Mutating a minibinder against a head-tail connector protein

The target is a head-tail connector protein from Lactobacillaceae, or possibly one domain of it: MDFEDIDQGFMSLLRNSLRIDNDTDTDLLTKIIVAARKNIAGQVEEDDFTFYDNNEEFDYAVVLLASHLYTNRSATSASQLYEVPIALENLILSLKESYLVKISASNDSGDNSG

The starting design is a 72-residue minibinder: SEESERIMLRIYMLGLIDVKIELAKGEGDKKEIENLKELRKYVKEKFAEFKKKGVPIEEAAESMDKVLKLLQ

Here is the predicted structure of the unmutated complex.
């Protein structure tokens, strides 16, 4: 995945999550999406970015993080930041597990049946 | 749990810094990019310290208030 290539479908998904009906803040939202994608990928520690292609868990995790970053972009108190939906933590853990399963399958099933 | 809260606070603090980095890249402000990367490193180091010392989440959040002010 090219993290800086954002299709309109993904932008619409984020805008729906934020309840934004128009084209407001497009440049800001673009930067937030890129930052969120890089941040989630950094947590998963995956080297092969094709892992994120067509990955609904990754896309939803990015939407949740980007929504929080947008909403709290002017936050002055960190005490309100760590009260977060458990969904994002669970998605990050699920992505980490999916990556570990993928590399284990490659090592175990890395036969030469080709 | 308090560990989950610490992990999430770290993710959000780094995420907010990463948003500022992407904005600075769009402006071509290389000095701001470098300053933000140093701040990002500081935050990573602080959260490693918070975990090692078992710092309560409220104290970690108070420490991060200074970082939020710098991001304004």
């Amino acid at each position: 995945m090219d993290f800086e290539d954002i299709d309109q479908g993904f932008m619409s998904l984020l805008r729906n999550s934020l309840r934004i009906d128009n084209d407001t803040d497009t440049d800001l939202l673009t930067k937030i999406i890129v930052a969120a994608r890089k941040n989630i990928a950094g947590q998963v520690e995956e080297d092969d970015f094709t892992f994120y292609d067509n990955n609904e868990e990754f896309d939803y995790a990015v939407v949740l993080l980007a929504s929080h970053l947008y909403t709290n972009r002017s936050a002055t108190s960190a005490s309100q930041l760590y009260e977060v939906p458990i969904a994002l933590e669970n998605l990050i853990l699920s992505l980490k597990e999916s990556y570990l399963v993928k590399i284990s399958a490659s090592n175990d099933s890395g036969d030469n049946s080709g | 749990s308090e560990e989950s809260e610490r992990i999430m606070l770290r993710i959000y603090m780094l995420g907010l810094i990463d948003v500022k980095i992407e904005l600075a890249k769009g402006e071509g402000d290389k000095k701001e990019i470098e300053n933000l990367k140093e701040l990002r490193k500081y935050v990573k180091e602080k959260f490693a310290e918070f975990k090692k010392k078992g710092v309560p989440i409220e104290e970690a959040a108070e420490s991060m208030d200074k970082v939020l002010k710098l991001l304004q």

Binder helix 1 lies across the target's Ile32, Ala35, Leu65 and Leu69, a hydrophobic surface bordered by Lys38, Asn39 and His68. Binder helix 3 follows a target loop that includes Ala78, Leu81 and Tyr82. Nothing here is measured: both structures and outcomes are computed predictions.

The first mutant is L16F, and the predicted call is enhanced binding. In binder helix 1, Leu16 touches the target's Leu69. Phenylalanine keeps that contact and also reaches Asn72 and Leu81, although binder Leu9 loses touch with Leu81. The broad ring probably fills space that leucine leaves open. This becomes the current lead, the base for new mutants until one improves on it.

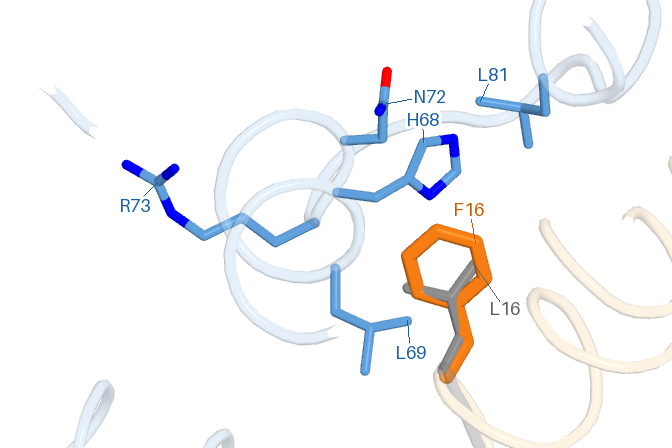
L16F near target Leu69, Asn72 and Leu81, with the old side chain in gray, the new one in orange and target residues in blue. Each close-up shows one of several predicted models, with close polar atoms joined by dashes; the text follows the consensus of the predictions, so the two can differ.

The expectation is that V19I greatly weakens binding. Val19, a turn further along, rests against the target's Ile32 and Ala35, and isoleucine trades Ala35 for Leu69. An extra carbon may fit awkwardly in this setting, but the contacts hardly explain so large a drop. The current lead stands.

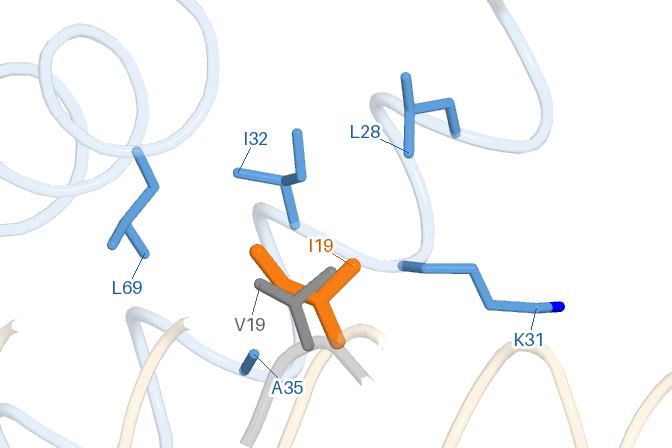
V19I beside target Ile32, Ala35 and Leu69.

Should the binder carry A61V, its predicted affinity falls sharply. Ala61 in helix 3 sits against the target's Ala78 and Tyr82. Valine adds Ser79, but binder Leu68 and Gln72 lose contact with target Thr76 and Ser74, respectively. The branched side chain may wedge helix and loop apart, and alanine stays.

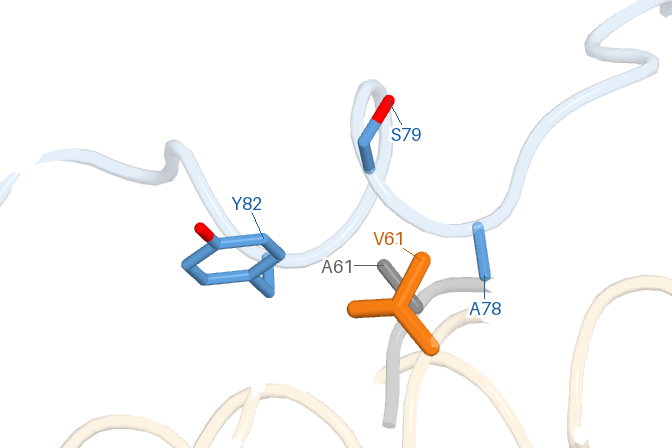
A61V facing target Ala78, Ser79 and Tyr82.

For S4N, Y12L and R40Q together, the computed verdict is reduced binding. Binder Asn4 touches target Glu89 without serine's hydrogen bond. Leucine at position 12 keeps the target's His68 and Leu81 and gains Val84, but gives up Leu65 and Leu88. Position 40, in helix 2, has no lasting contact before or after. Either helix 1 change could be costly, and the set is dropped.

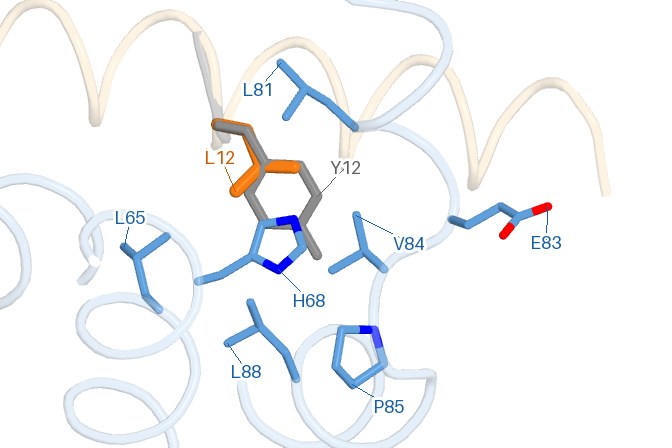
Y12L among target Leu65, His68, Leu81, Val84 and Leu88.

The prediction is that E22D weakens binding considerably. Glu22 in helix 1 forms a salt bridge with target Lys38 and lies along Lys31, Val34 and Ala35. Aspartate has the same charge but is a carbon shorter, and keeps only Lys31. Reach seems to matter more than escaping the like charge of target Glu4, so glutamate remains.

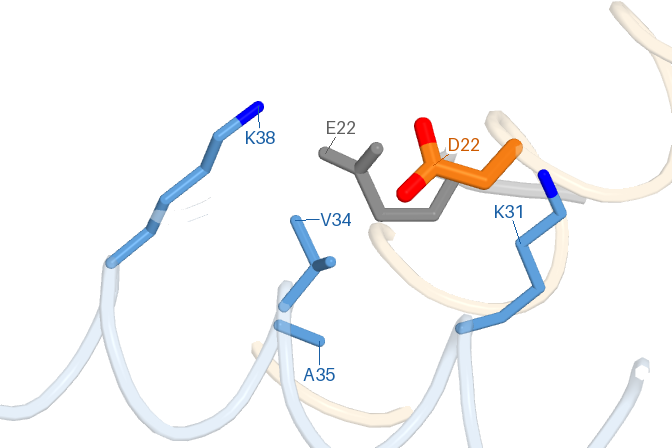
E22D with target Lys31, Val34, Ala35 and Lys38.

If the binder takes on G15S, V19I and L23I, its modelled affinity rises. Gly15, midway along helix 1, only grazes the target, whereas serine hydrogen bonds to its Asn39 and touches its Leu69. Binder Arg40 also gains a bond to Asn39, while binder Ile11 loses a backbone bond to it. Ile19 again swaps target Ala35 for Leu69, and position 23 keeps target Lys31. Since V19I alone fares poorly, serine is a plausible source of the gain, though this mutant cannot separate the three. All enter the current lead.

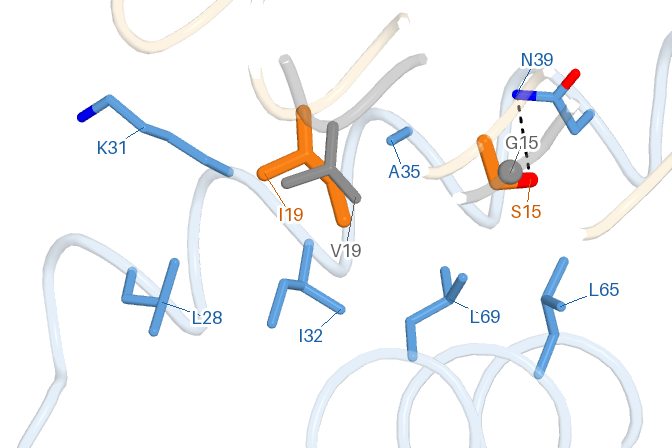
V19I and G15S opposite target Ile32, Ala35, Asn39 and Leu69.

Next is E5Q, where the predicted call is essentially no change in binding. Both side chains lean on target Tyr82 from the start of helix 1, suggesting that the charge matters little. The current lead keeps Glu5.

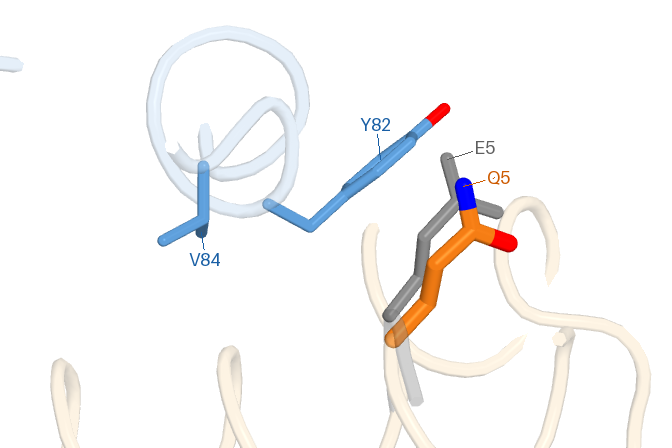
E5Q next to target Tyr82 and Val84.

D18L is expected to weaken binding a great deal. Asp18 in helix 1 touches target Ala35 and hydrogen bonds to Asn39. Leucine contacts Ala35 and Lys38, but its side chain cannot form that bond, and the link from binder Arg40 to Asn39 goes too. Extra hydrophobic contact apparently cannot replace this polar network. Aspartate stays.

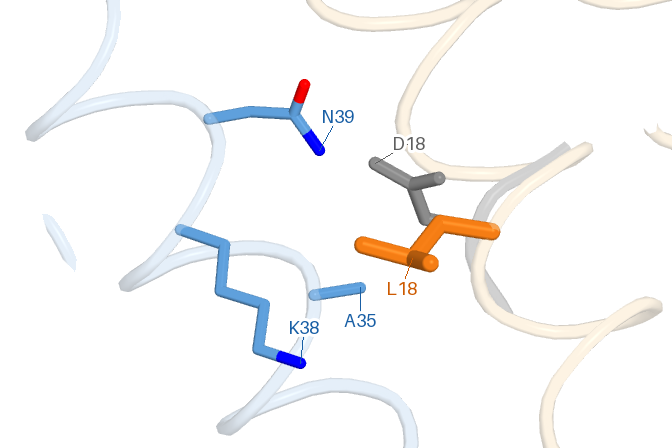
D18L beside target Ala35, Lys38 and Asn39.

Should the binder carry M8G, its computed affinity drops steeply. Met8 extends from helix 1 to the target's Val84, Leu88 and Ile92, while glycine only brushes Val84. Removing the side chain strips away hydrophobic contact and probably loosens the helix as well. The mutation is left behind.

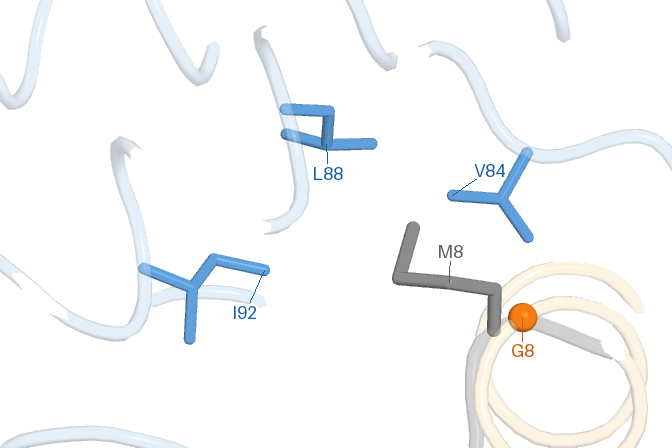
M8G near target Val84, Leu88 and Ile92.

With Y12T, D18L and I57V, the predicted result is reduced binding. Threonine gives up tyrosine's contact with target Leu65 but hydrogen bonds to His68. Leu18 again breaks the links from binder positions 18 and 40 to target Asn39, and Val57 in helix 3 still touches target Tyr82. The fall is smaller than for D18L alone, hinting that one or both partners compensate. The current lead is unchanged.

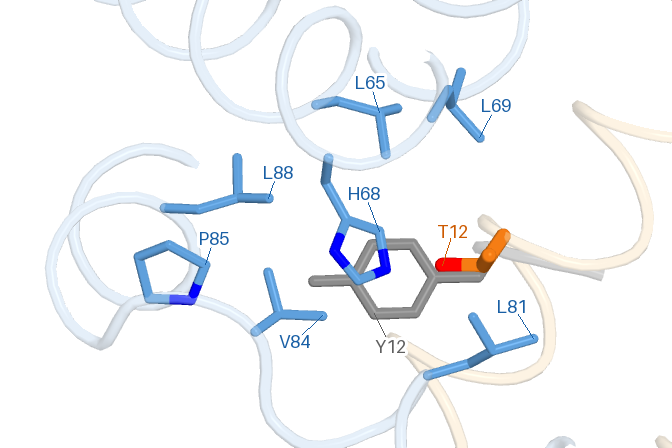
Y12T among target Leu65, His68 and Leu81.

The forecast for E5Q, S15G and D65N is much weaker binding. Gln5 retains target Tyr82, and Asn65 in helix 3 preserves the bond to the backbone of target Ala78. Target Asn39, however, loses its bonds to binder positions 15, 18 and 40, regaining only the backbone bond with Ile11. That makes the missing serine the main suspect. None of the three is kept.

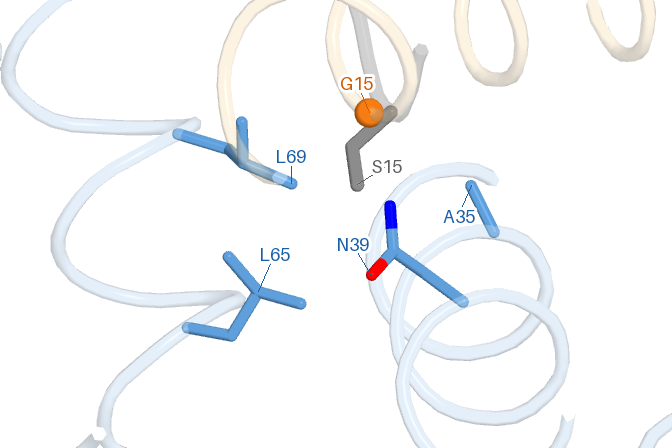
S15G facing target Ala35, Asn39 and Leu69.

Give the binder S4H, E5Q and D18L, and its predicted affinity falls a long way. His4 still hydrogen bonds to target Glu89, and Gln5 stays against target Tyr82. Binder positions 18 and 40 once more let go of target Asn39, so D18L could account for the loss by itself. The current lead holds.

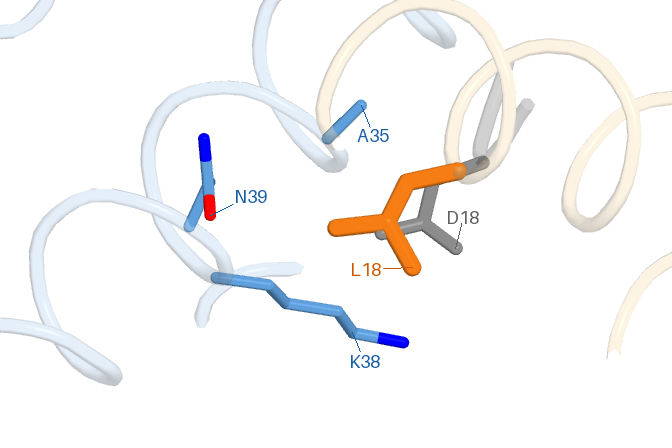
D18L with target Ala35, Lys38 and Asn39.

For E2Q with E5Q, the computed call is roughly unchanged binding. Binder position 2 has no persistent contact either way, and Gln5 here slips from target Tyr82 to skim Val84. Neither negative charge appears important, and the pair is not carried forward.

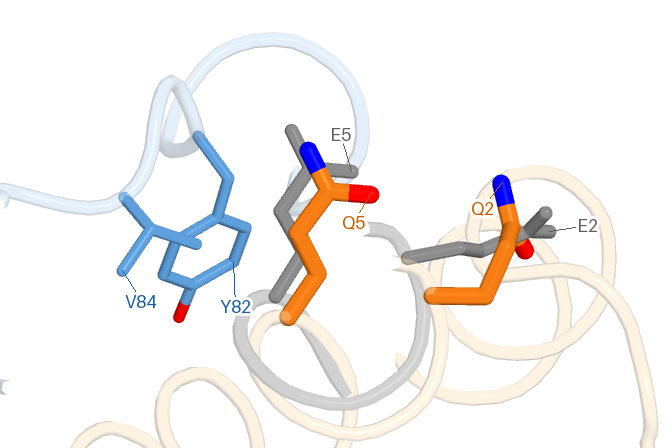
E5Q and E2Q, shown with target Tyr82 and Val84.

The expectation is that S15G alone greatly weakens binding. Serine's hydrogen bond to target Asn39 disappears along with those from binder Asp18 and Arg40, although the Ile11 backbone bond returns. This isolates the value of Ser15 in the current lead, where it stays. Its small hydroxyl seems to organize the neighboring polar groups.

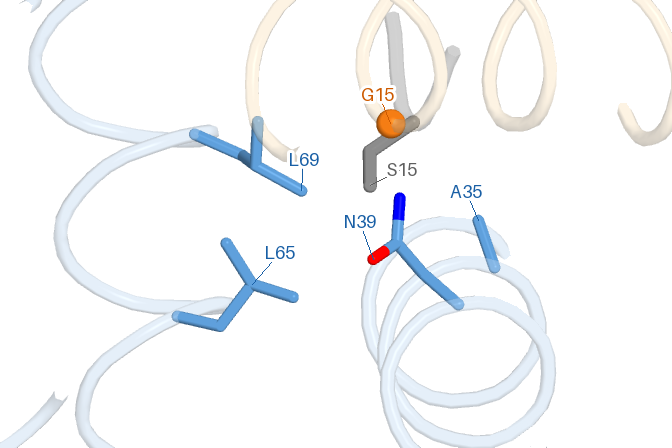
S15G near target Ala35, Asn39, Leu65 and Leu69.

Should the binder carry D65Y, its modelled affinity falls. Asp65 hydrogen bonds to the backbone of target Ala78. Tyrosine bonds to the backbone of Thr76 instead and spreads over the loop, while binder Met8, Phe16 and Leu68 lose target Ile92, Leu81 and Thr76, respectively. The ring may win its contacts at the expense of the wider fit, and it is not adopted.

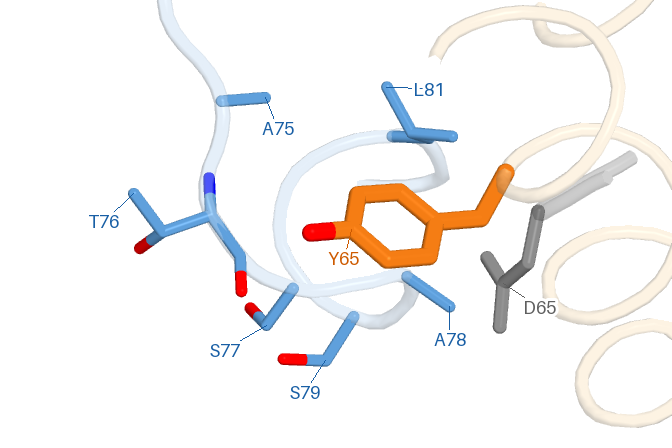
D65Y along target Thr76, Ser77, Ala78 and Leu81.

E5W, M8F and D65L come next, with a predicted call of greatly reduced binding. Trp5 reaches only target Tyr82, as glutamate does. Phe8 keeps target Val84 and Leu88 but misses Ile92, and binder Leu65 touches the loop without bonding to target Ala78. Binder Tyr12 also shifts from the target's Leu65 toward Leu69 and Asn72. Added bulk and the lost bond may both contribute. The current lead stays.

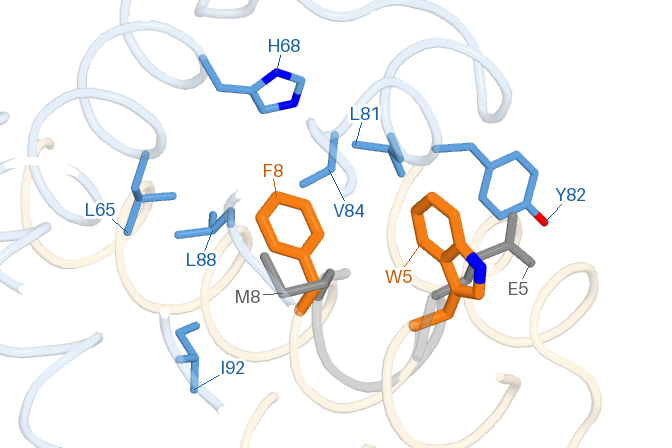
M8F and E5W beside target Tyr82, Val84, Leu88 and Ile92.

The prediction is that M8A with Y12T strengthens binding. Alanine surrenders target Leu88 and Ile92 but keeps Val84 and adds Tyr82. Threonine loses target Leu65, stays against His68 and Leu81, and gains a hydrogen bond to His68. Binder Phe16 now reaches target Arg73 too. Smaller side chains a turn apart may let helix 1 settle differently, and alanine, unlike glycine, favors a helix. Neither mutation is tested alone, and they join the current lead together.

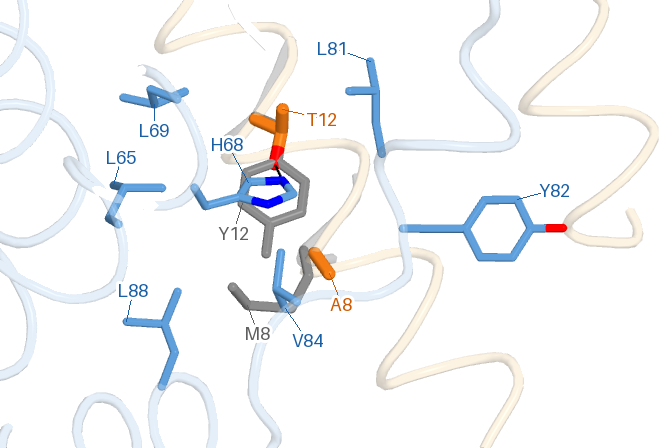
Y12T and M8A among target His68, Leu81, Tyr82 and Val84.

If the binder takes on E5V and Q72Y, its computed affinity drops sharply. Val5 still touches target Tyr82, but binder Ala8 no longer does. At the binder's C-terminus, tyrosine rests on target Thr76 and forfeits glutamine's hydrogen bond to the Ala75 backbone. Either loss could be responsible, and both mutations are discarded.

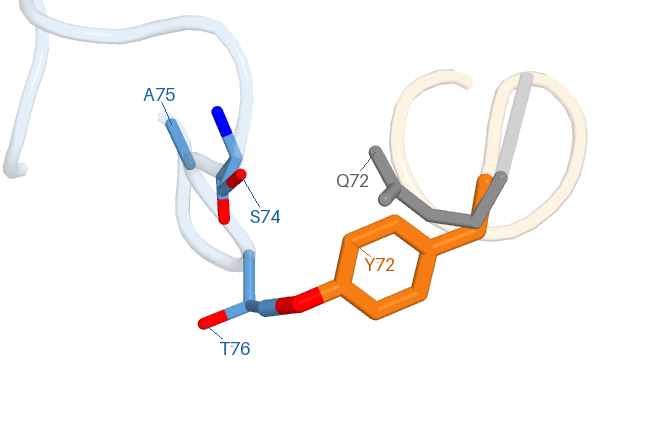
Q72Y near target Ser74, Ala75 and Thr76.

For L14D, the predicted verdict is reduced binding. This helix 1 position scarcely meets target Asn39 with either side chain, so direct contacts explain little. Elsewhere, binder Ile11, Ile19 and Glu22 shift or lose contacts, perhaps because aspartate suits a helix less well than leucine. Leu14 stays.

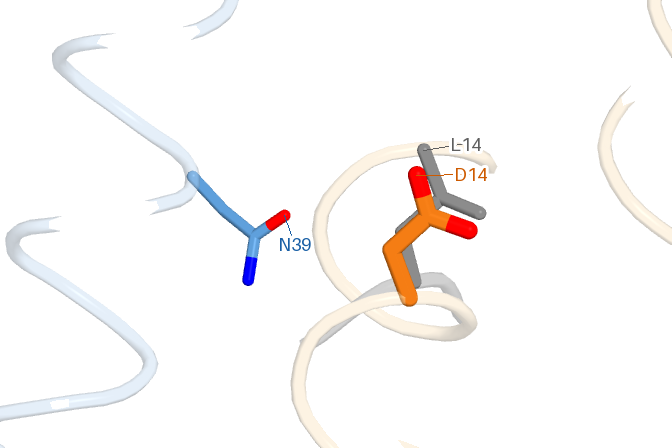
L14D beside target Asn39.

The best design overall carries M8A, Y12T, G15S, L16F, V19I and L23I. It has a confidently modelled interface and is predicted to bind far better than the start.

Its sequence is: SEESERIALRITMLSFIDIKIEIAKGEGDKKEIENLKELRKYVKEKFAEFKKKGVPIEEAAESMDKVLKLLQ

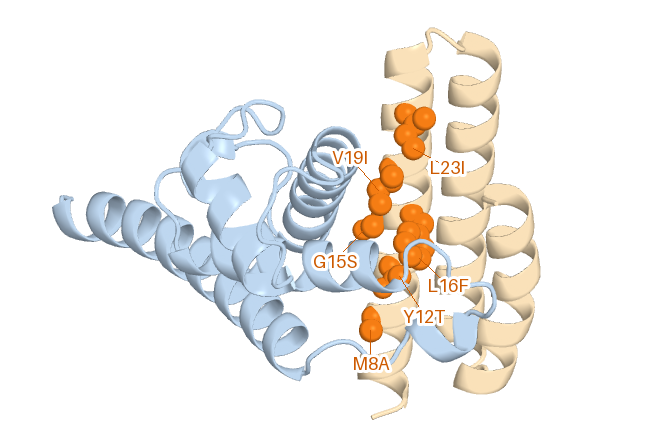
The whole final complex, with the target in pale blue, the binder in pale orange and side chains that differ from the start as orange spheres.

Against this target, the predictions favor a helix 1 that mixes well-placed polar groups with hydrophobic contact. Binder Ser15 and Asp18, joined by Arg40 from helix 2, hydrogen bond to target Asn39. An aromatic ring at position 16 covers target Leu69 and Leu81, and position 22 needs glutamate's length to reach target Lys38. Small Ala8 and Thr12 are favored as a pair, with threonine bonding to target His68, while Ile19 is supported only alongside Ser15 and Ile23. Facing the target loop, the preference is for alanine at position 61 and, less certainly, for side chains at 65 and 72 that bond to the backbone of target Ala78 and Ala75.

Charge at binder positions 2 and 5 seems to matter little. The predictions argue against glycine at 8 or 15, aspartate at 14 or 22, leucine at 18, and extra bulk at 61 or 65.